Varying an antibody against the PhiH1 repressor

The surface our antibody covers is a patch of helices, strands and loops on the PhiH1 repressor from Haloarculaceae, with charged, polar and hydrophobic side chains lying close together.

Here is the target: MTIRKTARWQRSIDDRILEHLRDDSVSTAKQMAIRDNIHATEAQVQDRCRVLADADLVAFLTEDQDFVELTTEGEQYLDGEIDVELYPYPRHPKAME

And here are the antibody's starting variable domains: VH: QVQLQESGPGLVKPSETLSLTCTVSGFSISVFLWHWVRQAPGKGLEWLGVILLPVIIDYNTPFTSRLTISVDTSKNQFSLKLSSVTAADTAVYYCARQKNRALDHWGQGTLVTVSS VL: EIVLTQSPDFQSVTPKEKVTITCRASQSVGLSLHWYQQKPDQSPKLLIKHAFTLVSGIPSRFSGSGSGTDFTLTINSLEAEDAATYYCQQGYSRKSTFGQGTKLEIK

Structure prediction before any mutation:
Amino acid sequence: MTIRKTARWQRSIDDRILEHLRDDSVSTAKQMAIRDNIHATEAQVQDRCRVLADADLVAFLTEDQDFVELTTEGEQYLDGEIDVELYPYPRHPKAME
Amino acid sequence: QVQLQESGPGLVKPSETLSLTCTVSGFSISVFLWHWVRQAPGKGLEWLGVILLPVIIDYNTPFTSRLTISVDTSKNQFSLKLSSVTAADTAVYYCARQKNRALDHWGQGTLVTVSS
Amino acid sequence: EIVLTQSPDFQSVTPKEKVTITCRASQSVGLSLHWYQQKPDQSPKLLIKHAFTLVSGIPSRFSGSGSGTDFTLTINSLEAEDAATYYCQQGYSRKSTFGQGTKLEIK
């Protein structure tokens, strides 16, 4: 059993973004781009955060899309948590009954 | 290691303002969301509000006219002010840290009694 | 406002028995449902986050399940130290809410 199950749309920095948000909980593309393990510009980090938000792995806390937090789904992705009945957690909390 | 400590007067007179401060150690206040929760004697937990910097603030609806939550980043503290208090506001007040949607650290709580 | 209703309000339980506490949400909260334990005169303590993820340091006799609107906290083989009040909390909305609590006492 692998720790994480990845998708074709992902890029290598995506997990670094999610891991940072697991540790700091709330951050910005600017703060993440200056980290040694995130090899990307602020603009590139912002673009990936929008992709991750579309996948419900992160959420923007303000309308200007400045502050980002990890969602429940994002943390579960990092933890590789798939239920024994299977681990198809919905990517969206609203999709679950 | 994250530690949260509530401080403020334990006794407040009716109609006055209840004021509490949560001092945070171990982490910068600006990278988490911070909550106030209270518990009246013998009752359940009541969520009051949340803050991350002055830009992100939400209050429990019944308290919007009386409640102010603020942050002082230079002191790594956030505060609660509840105006026009009555005996119904007597409670233990907790501050708590939100990490990834859950409240993973709580202060010890401080009892505030509203009495003449 | 998302209302969380716990059941039961109170339960007196014999040690080593299985205990089940439920939490029902008035609308879907996905998996953003968390469980807390509060012992007398203590602060609440996070037990389970995201419906079923056990927090580090919490005994494996605690488990959680559910999604959407119906959630369950289970304590297998209850121990005396588990006498406490248990709360569910939704973190789906920034305006969070708690269930009314379930008090467990040991016979």

Every structure is predicted and every binding outcome inferred from those predictions, with nothing measured. I mark heavy and light chain residues H: and L:, leave target residues unprefixed, and number each chain sequentially. Each step is compared with the baseline, the best design so far.

We begin with H:V31N+H:F32H. The valine rests on D24 and shares a backbone hydrogen bond with V26, while the phenylalanine touches D24 and S25. This variant's predicted binding is on par with the baseline's, so we keep the start. Asparagine still meets D24 and histidine S25. The V26 bond goes, but new contacts elsewhere, with F67 and Q76, may compensate.

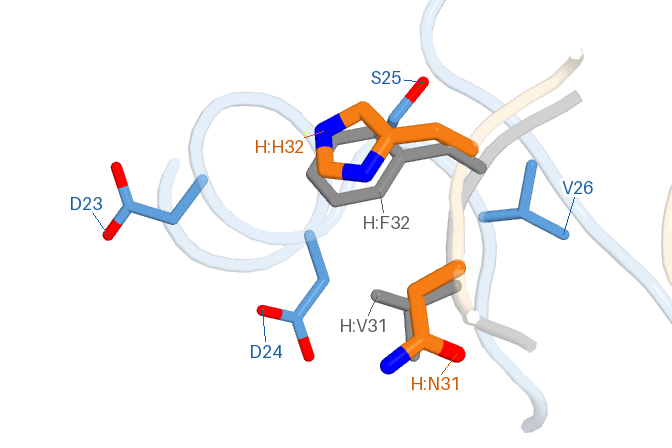
H:V31N+H:F32H near D24, S25 and V26, with old side chains gray, new ones orange and target residues blue. The close-ups each come from a single predicted structure, whose polar contacts are dashed; the description keeps to bonds found in a majority of the models.

Next comes L:L31I+L:T53N. The leucine grazes T72 and Q76, and the threonine hydrogen-bonds to E81. Against the baseline, the prediction reads worse. No reliable binding arrangement emerges, so I cannot say which change is responsible.

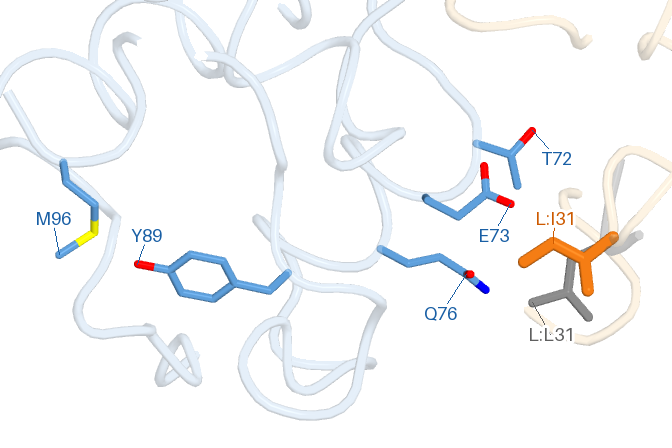
L:L31I near T72, E73 and Q76.

Now take H:L52F, where leucine lies against V26 and F67. Introduced into the baseline, it produces a predicted gain in binding, and we carry it forward. Phenylalanine keeps both partners, H:V31 adds a backbone bond to S25, and H:V55 replaces H:I56 against F67. The larger, flat ring probably fills this hydrophobic patch better.

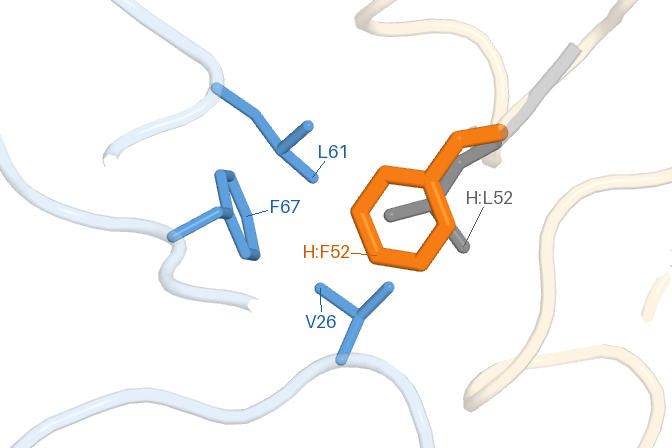
H:L52F near V26, L61 and F67.

In H:F52V+L:R94Y, we change that ring on V26 and F67, along with an arginine bonded to the backbone of target L61. Per the model, the pair probably lowers affinity a great deal. There is no trustworthy complex to inspect, though valine may be too short for the patch, and losing the arginine could also matter.

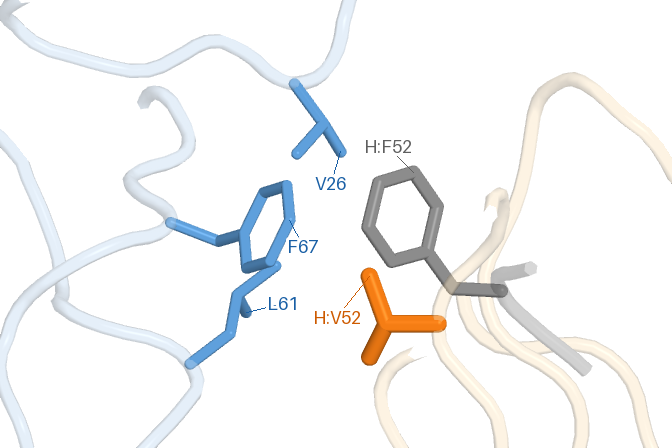
H:F52V near V26, L61 and F67.

Consider H:V31M+H:R101K. The valine touches D24 and pairs its backbone with S25 and V26; the arginine lies against E69 in a salt bridge. As I read the prediction, this is a loss for binding. Methionine keeps D24 and V26 but drops the S25 bond, and lysine keeps the bridge without the packing. Either loosening could contribute.

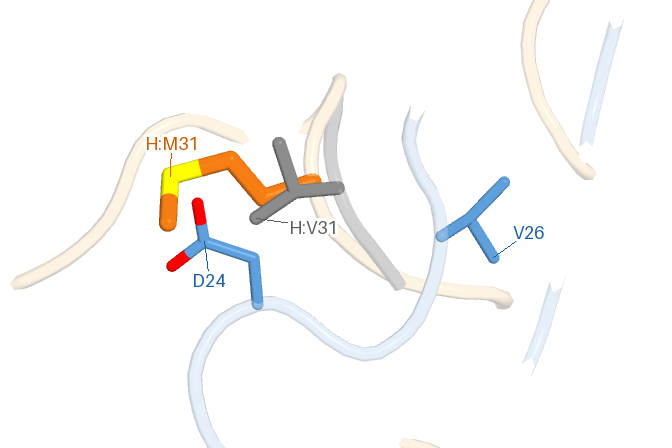
H:V31M near D24 and V26.

H:V31I+H:F32G changes the same valine and its neighbor, which rests on S25. Here the computed binding is weaker than the baseline's. Isoleucine also drops the S25 backbone bond, and glycine hardly reaches that residue. H:K99 picks up bonds to the R22 and D23 backbones, but perhaps these cannot offset a more flexible, less well packed loop.

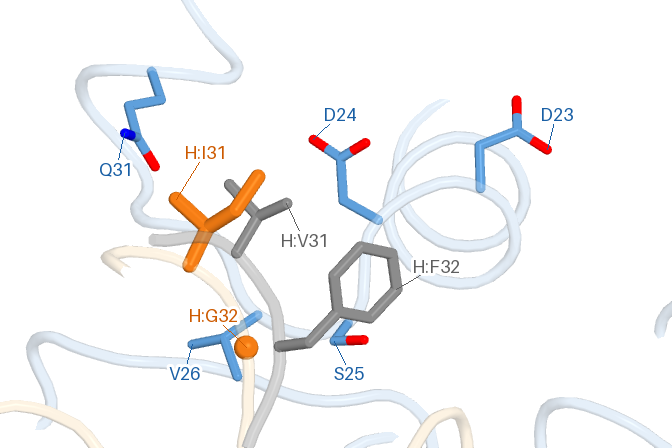
H:V31I+H:F32G near D23, D24, S25 and V26.

With H:F32Y+H:F52L, we replace the ring on S25 and the ring on V26 and F67. Set beside the baseline, the pair is predicted to be worse. Tyrosine keeps S25 and adds a bond to the D23 backbone, while leucine retains both partners. Since this undoes our earlier gain, I suspect the leucine; the tyrosine's own effect is unclear.

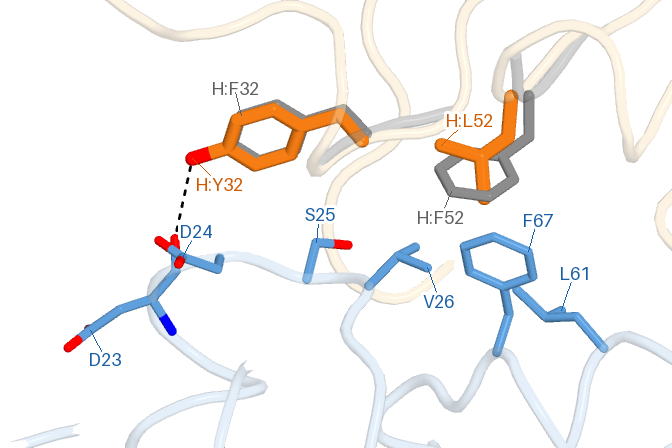
H:F32Y+H:F52L near D23, S25, V26 and F67.

The next step is H:V55Y+H:N100Q. The valine touches F67. The asparagine bonds to the R22 backbone, uses its own backbone to bond S25, and sits against target L70. Together the changes produce a large loss in modelled binding. Tyrosine still meets F67; glutamine keeps R22 and L70 and touches E75, but lacks the S25 bond. Extra bulk may fit poorly, though the contacts hardly explain so large a drop.

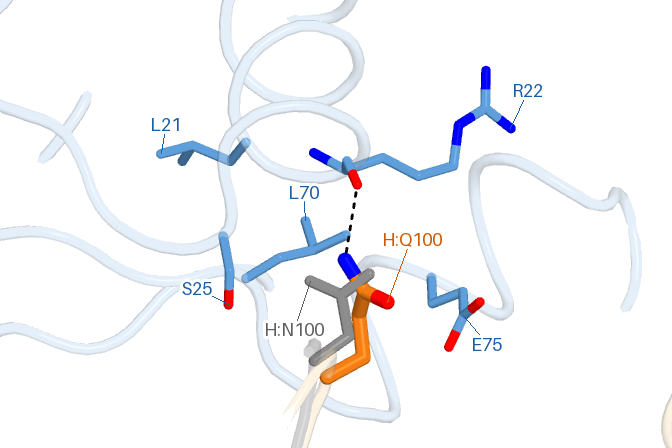
H:N100Q near R22, S25, L70 and E75.

H:F32K+L:F52N replaces a heavy chain ring on S25 and a light chain ring on Q76 and E81. The model says affinity probably falls sharply. It cannot place the antibody with confidence, so lost aromatic packing at either site is only my guess.

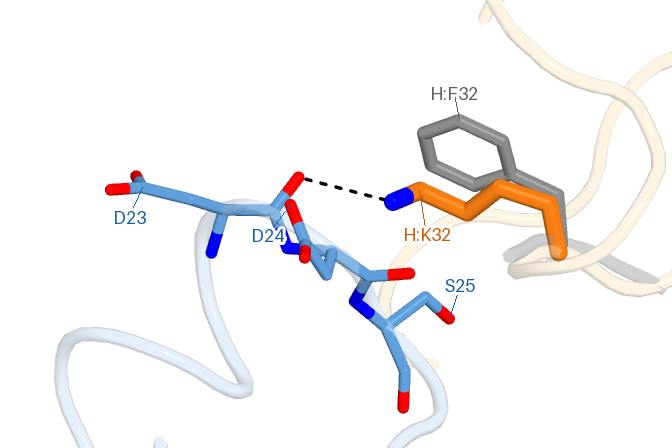
H:F32K near D23, D24 and S25.

Now try H:F52Y+L:S32L. The phenylalanine lies on V26 and F67, and the serine hydrogen-bonds to T72. The way I see the prediction, this is a major loss for binding. The complex is too uncertain to read. Tyrosine might push a hydroxyl into a greasy patch, and leucine's side chain cannot make serine's bond, but we cannot separate the two.

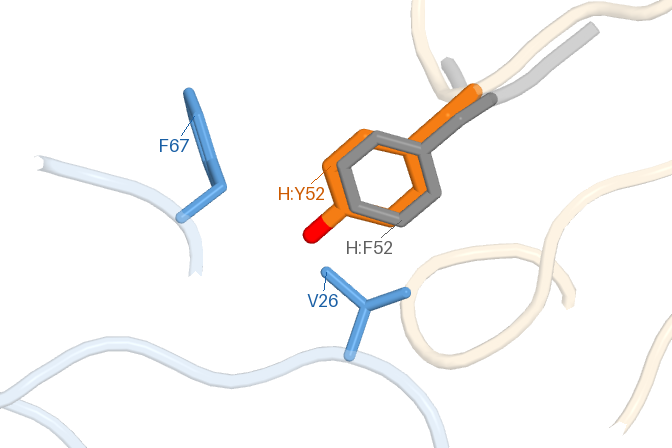
H:F52Y near V26 and F67.

H:F52M changes only the ring against V26 and F67. Assessed on its own, this variant has weaker predicted binding than the baseline. Methionine reaches both partners, yet H:V31 loses its S25 bond and L:F52 leaves Q76. As with leucine, being hydrophobic seems insufficient to match the ring, whose shape probably matters.

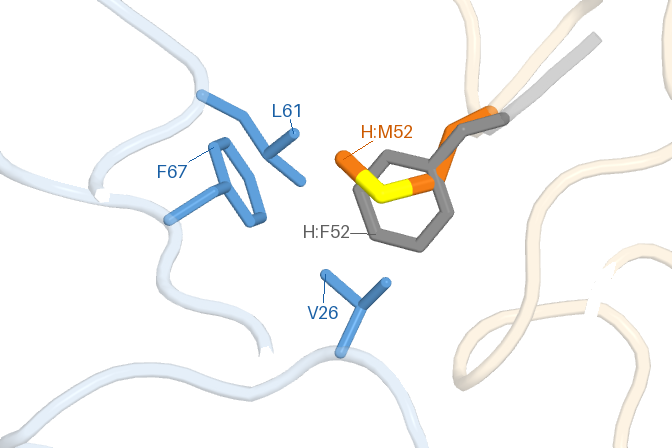
H:F52M near V26, L61 and F67.

We turn to H:Q98N+L:L31R. The glutamine only brushes S25 and E69, and the leucine rests on Q76. Relative to the baseline, the computed verdict is better, and both changes stay. Asparagine brushes S25, arginine keeps Q76, and H:N100 gains a bond to S25, although L:R94 loses its bond to target L61. The shorter residue may let the heavy chain loop settle, or positive charge may suit this acidic surface.

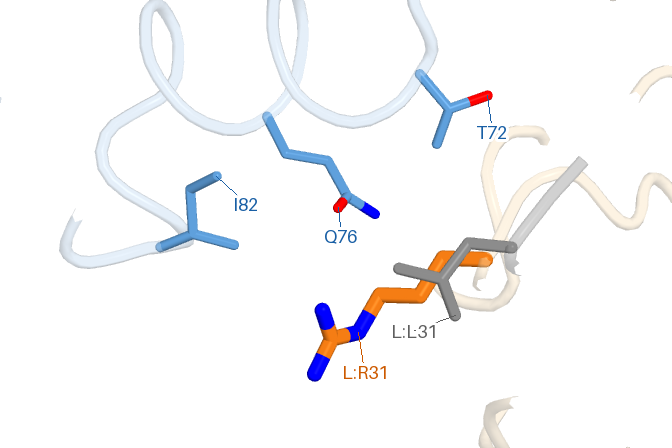
L:L31R near T72, Q76 and I82.

H:R101L+L:R31Y replaces the arginine bridging to E69 and the one lying on Q76. Placed in the new baseline, it produces a predicted loss in binding. Leucine contacts T71 and T72 instead of E69, tyrosine keeps Q76, and H:N100 loses its added S25 bond. Giving up the salt bridge and positive charge is a plausible cause.

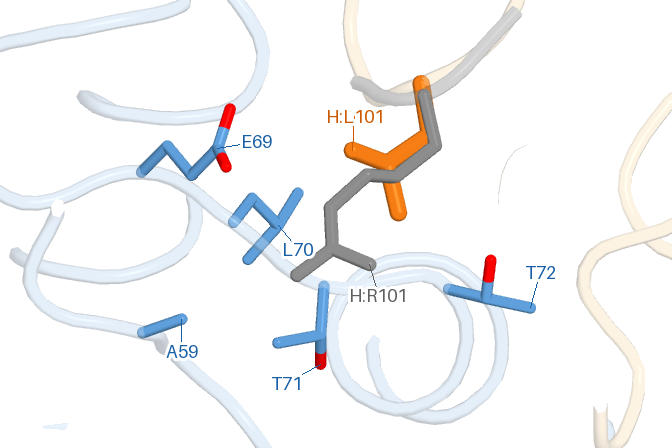
H:R101L near E69, T71 and T72.

In H:K99H+L:R31E, the outgoing lysine skims R22, D23 and S25, and the arginine lies on Q76. According to the model, this probably lowers affinity. Histidine bonds to the R22 backbone and glutamate to Q76, but L:S32 loses its T72 bond and L:H50 lets go of Q76. The new bonds may not repay those losses and a more negative charge facing an acidic target.

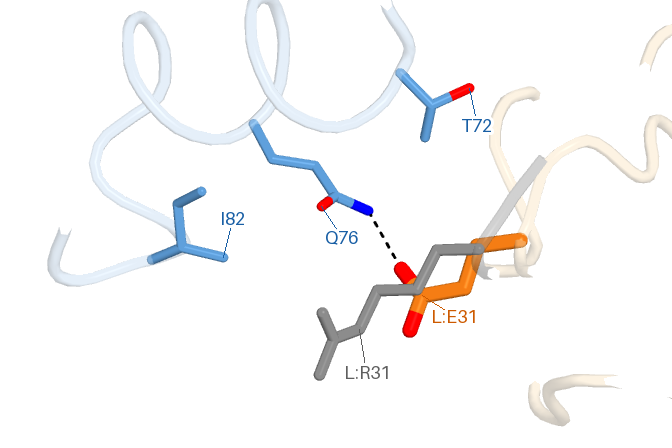
L:R31E near T72, Q76 and I82.

Next is H:L33N+L:K49E. The leucine lightly touches target V26, L61 and E69, while the lysine, a framework residue, forms a salt bridge with E75. I read the computed result as a severe loss for binding. No dependable structure results. Glutamate would be expected to repel E75, although the leucine's removal may also count.

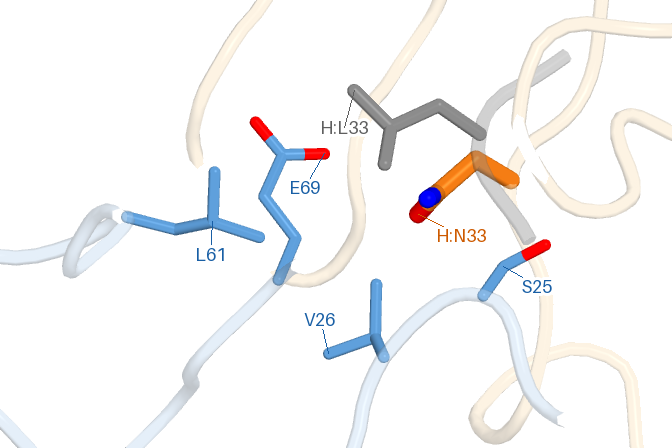
H:L33N near V26, L61 and E69.

H:N100K replaces the asparagine that bonds to S25 through both backbone and side chain and sits against target L70. This variant's predicted binding is far weaker than the baseline's. Its position on the target is uncertain, but a long, charged side chain probably fits badly where a compact amide sat. That would agree with the glutamine variant.

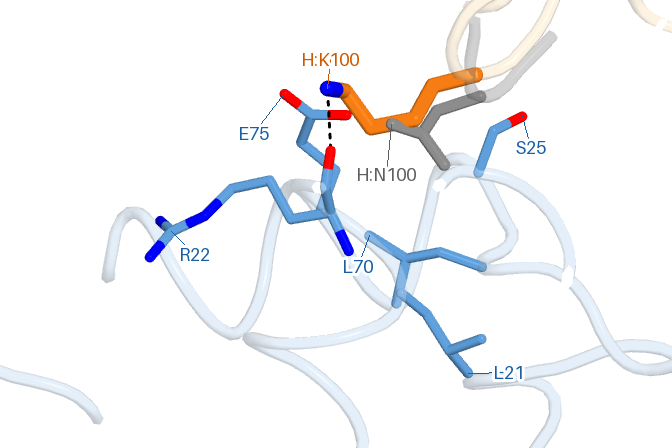
H:N100K near R22, S25, L70 and E75.

Then we have H:I56E, where isoleucine lies against target L61 and T62. Compared with the baseline, the prediction is far worse. We get no credible arrangement, but I suspect the cost of drawing a carboxylate out of water and placing it beside a leucine.

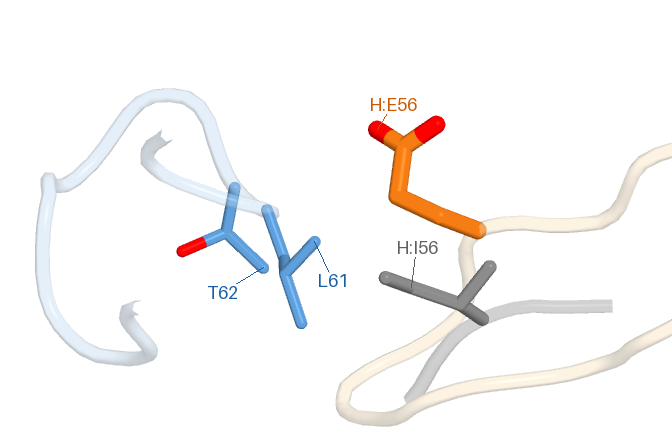
H:I56E near L61 and T62.

H:I56V+L:G30R changes that same isoleucine on L61 and T62, plus a glycine with no consistent target contact. Added to the baseline, the pair produces a gain in predicted binding, and we keep it. Valine retains L61, which H:F52 now also reaches, and arginine forms salt bridges with D56 and E73. Those bridges are an attractive explanation, though neither change is tested alone.

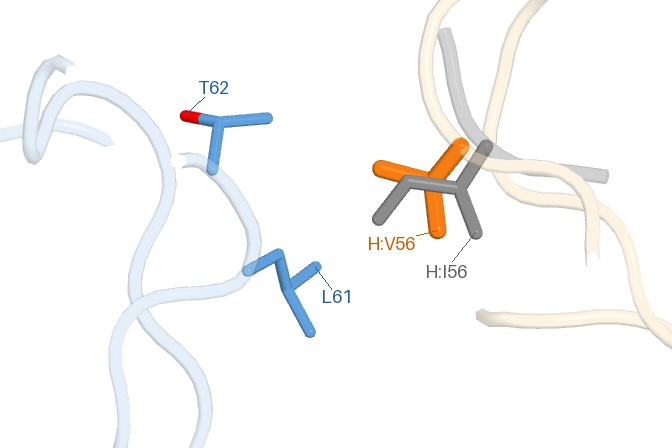
H:I56V near L61 and T62.

The best design overall therefore carries H:L52F+H:I56V+H:Q98N+L:G30R+L:L31R. It is predicted to bind far better than the start, with a confidently modelled interface.

Its sequence is: VH: QVQLQESGPGLVKPSETLSLTCTVSGFSISVFLWHWVRQAPGKGLEWLGVIFLPVVIDYNTPFTSRLTISVDTSKNQFSLKLSSVTAADTAVYYCARNKNRALDHWGQGTLVTVSS VL: EIVLTQSPDFQSVTPKEKVTITCRASQSVRRSLHWYQQKPDQSPKLLIKHAFTLVSGIPSRFSGSGSGTDFTLTINSLEAEDAATYYCQQGYSRKSTFGQGTKLEIK

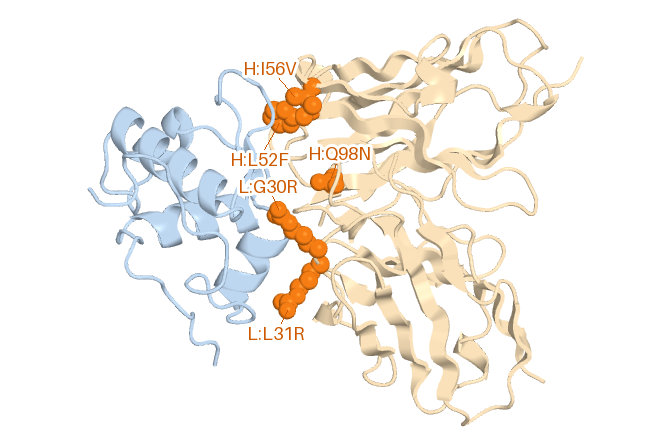
The final complex, target pale blue and binder pale orange, with side chains that differ from the start as orange spheres.

So what does this target want? Over its V26, L61 and F67, the predictions favor hydrophobic side chains: phenylalanine at H:52, the one gain isolated by a single change, supported by H:L53, H:V55 and H:V56. Around S25, they favor the backbone pairing of H:V31, the ring of H:F32 and the compact amide of H:N100.

Opposite the target's acids, they favor positive charge, with H:R101 at E69, L:K49 at E75, and L:R30 at D56 and E73. Polar L:S32 and L:H50 bond to T72, while L:R31 and L:F52 cover Q76.

The predictions argue most directly against leucine or methionine at H:52, lysine at H:100 and glutamate at H:56. With less certainty, because those changes come in pairs, they also discourage stripping away aromatic rings or turning the binder's positive residues neutral or acidic.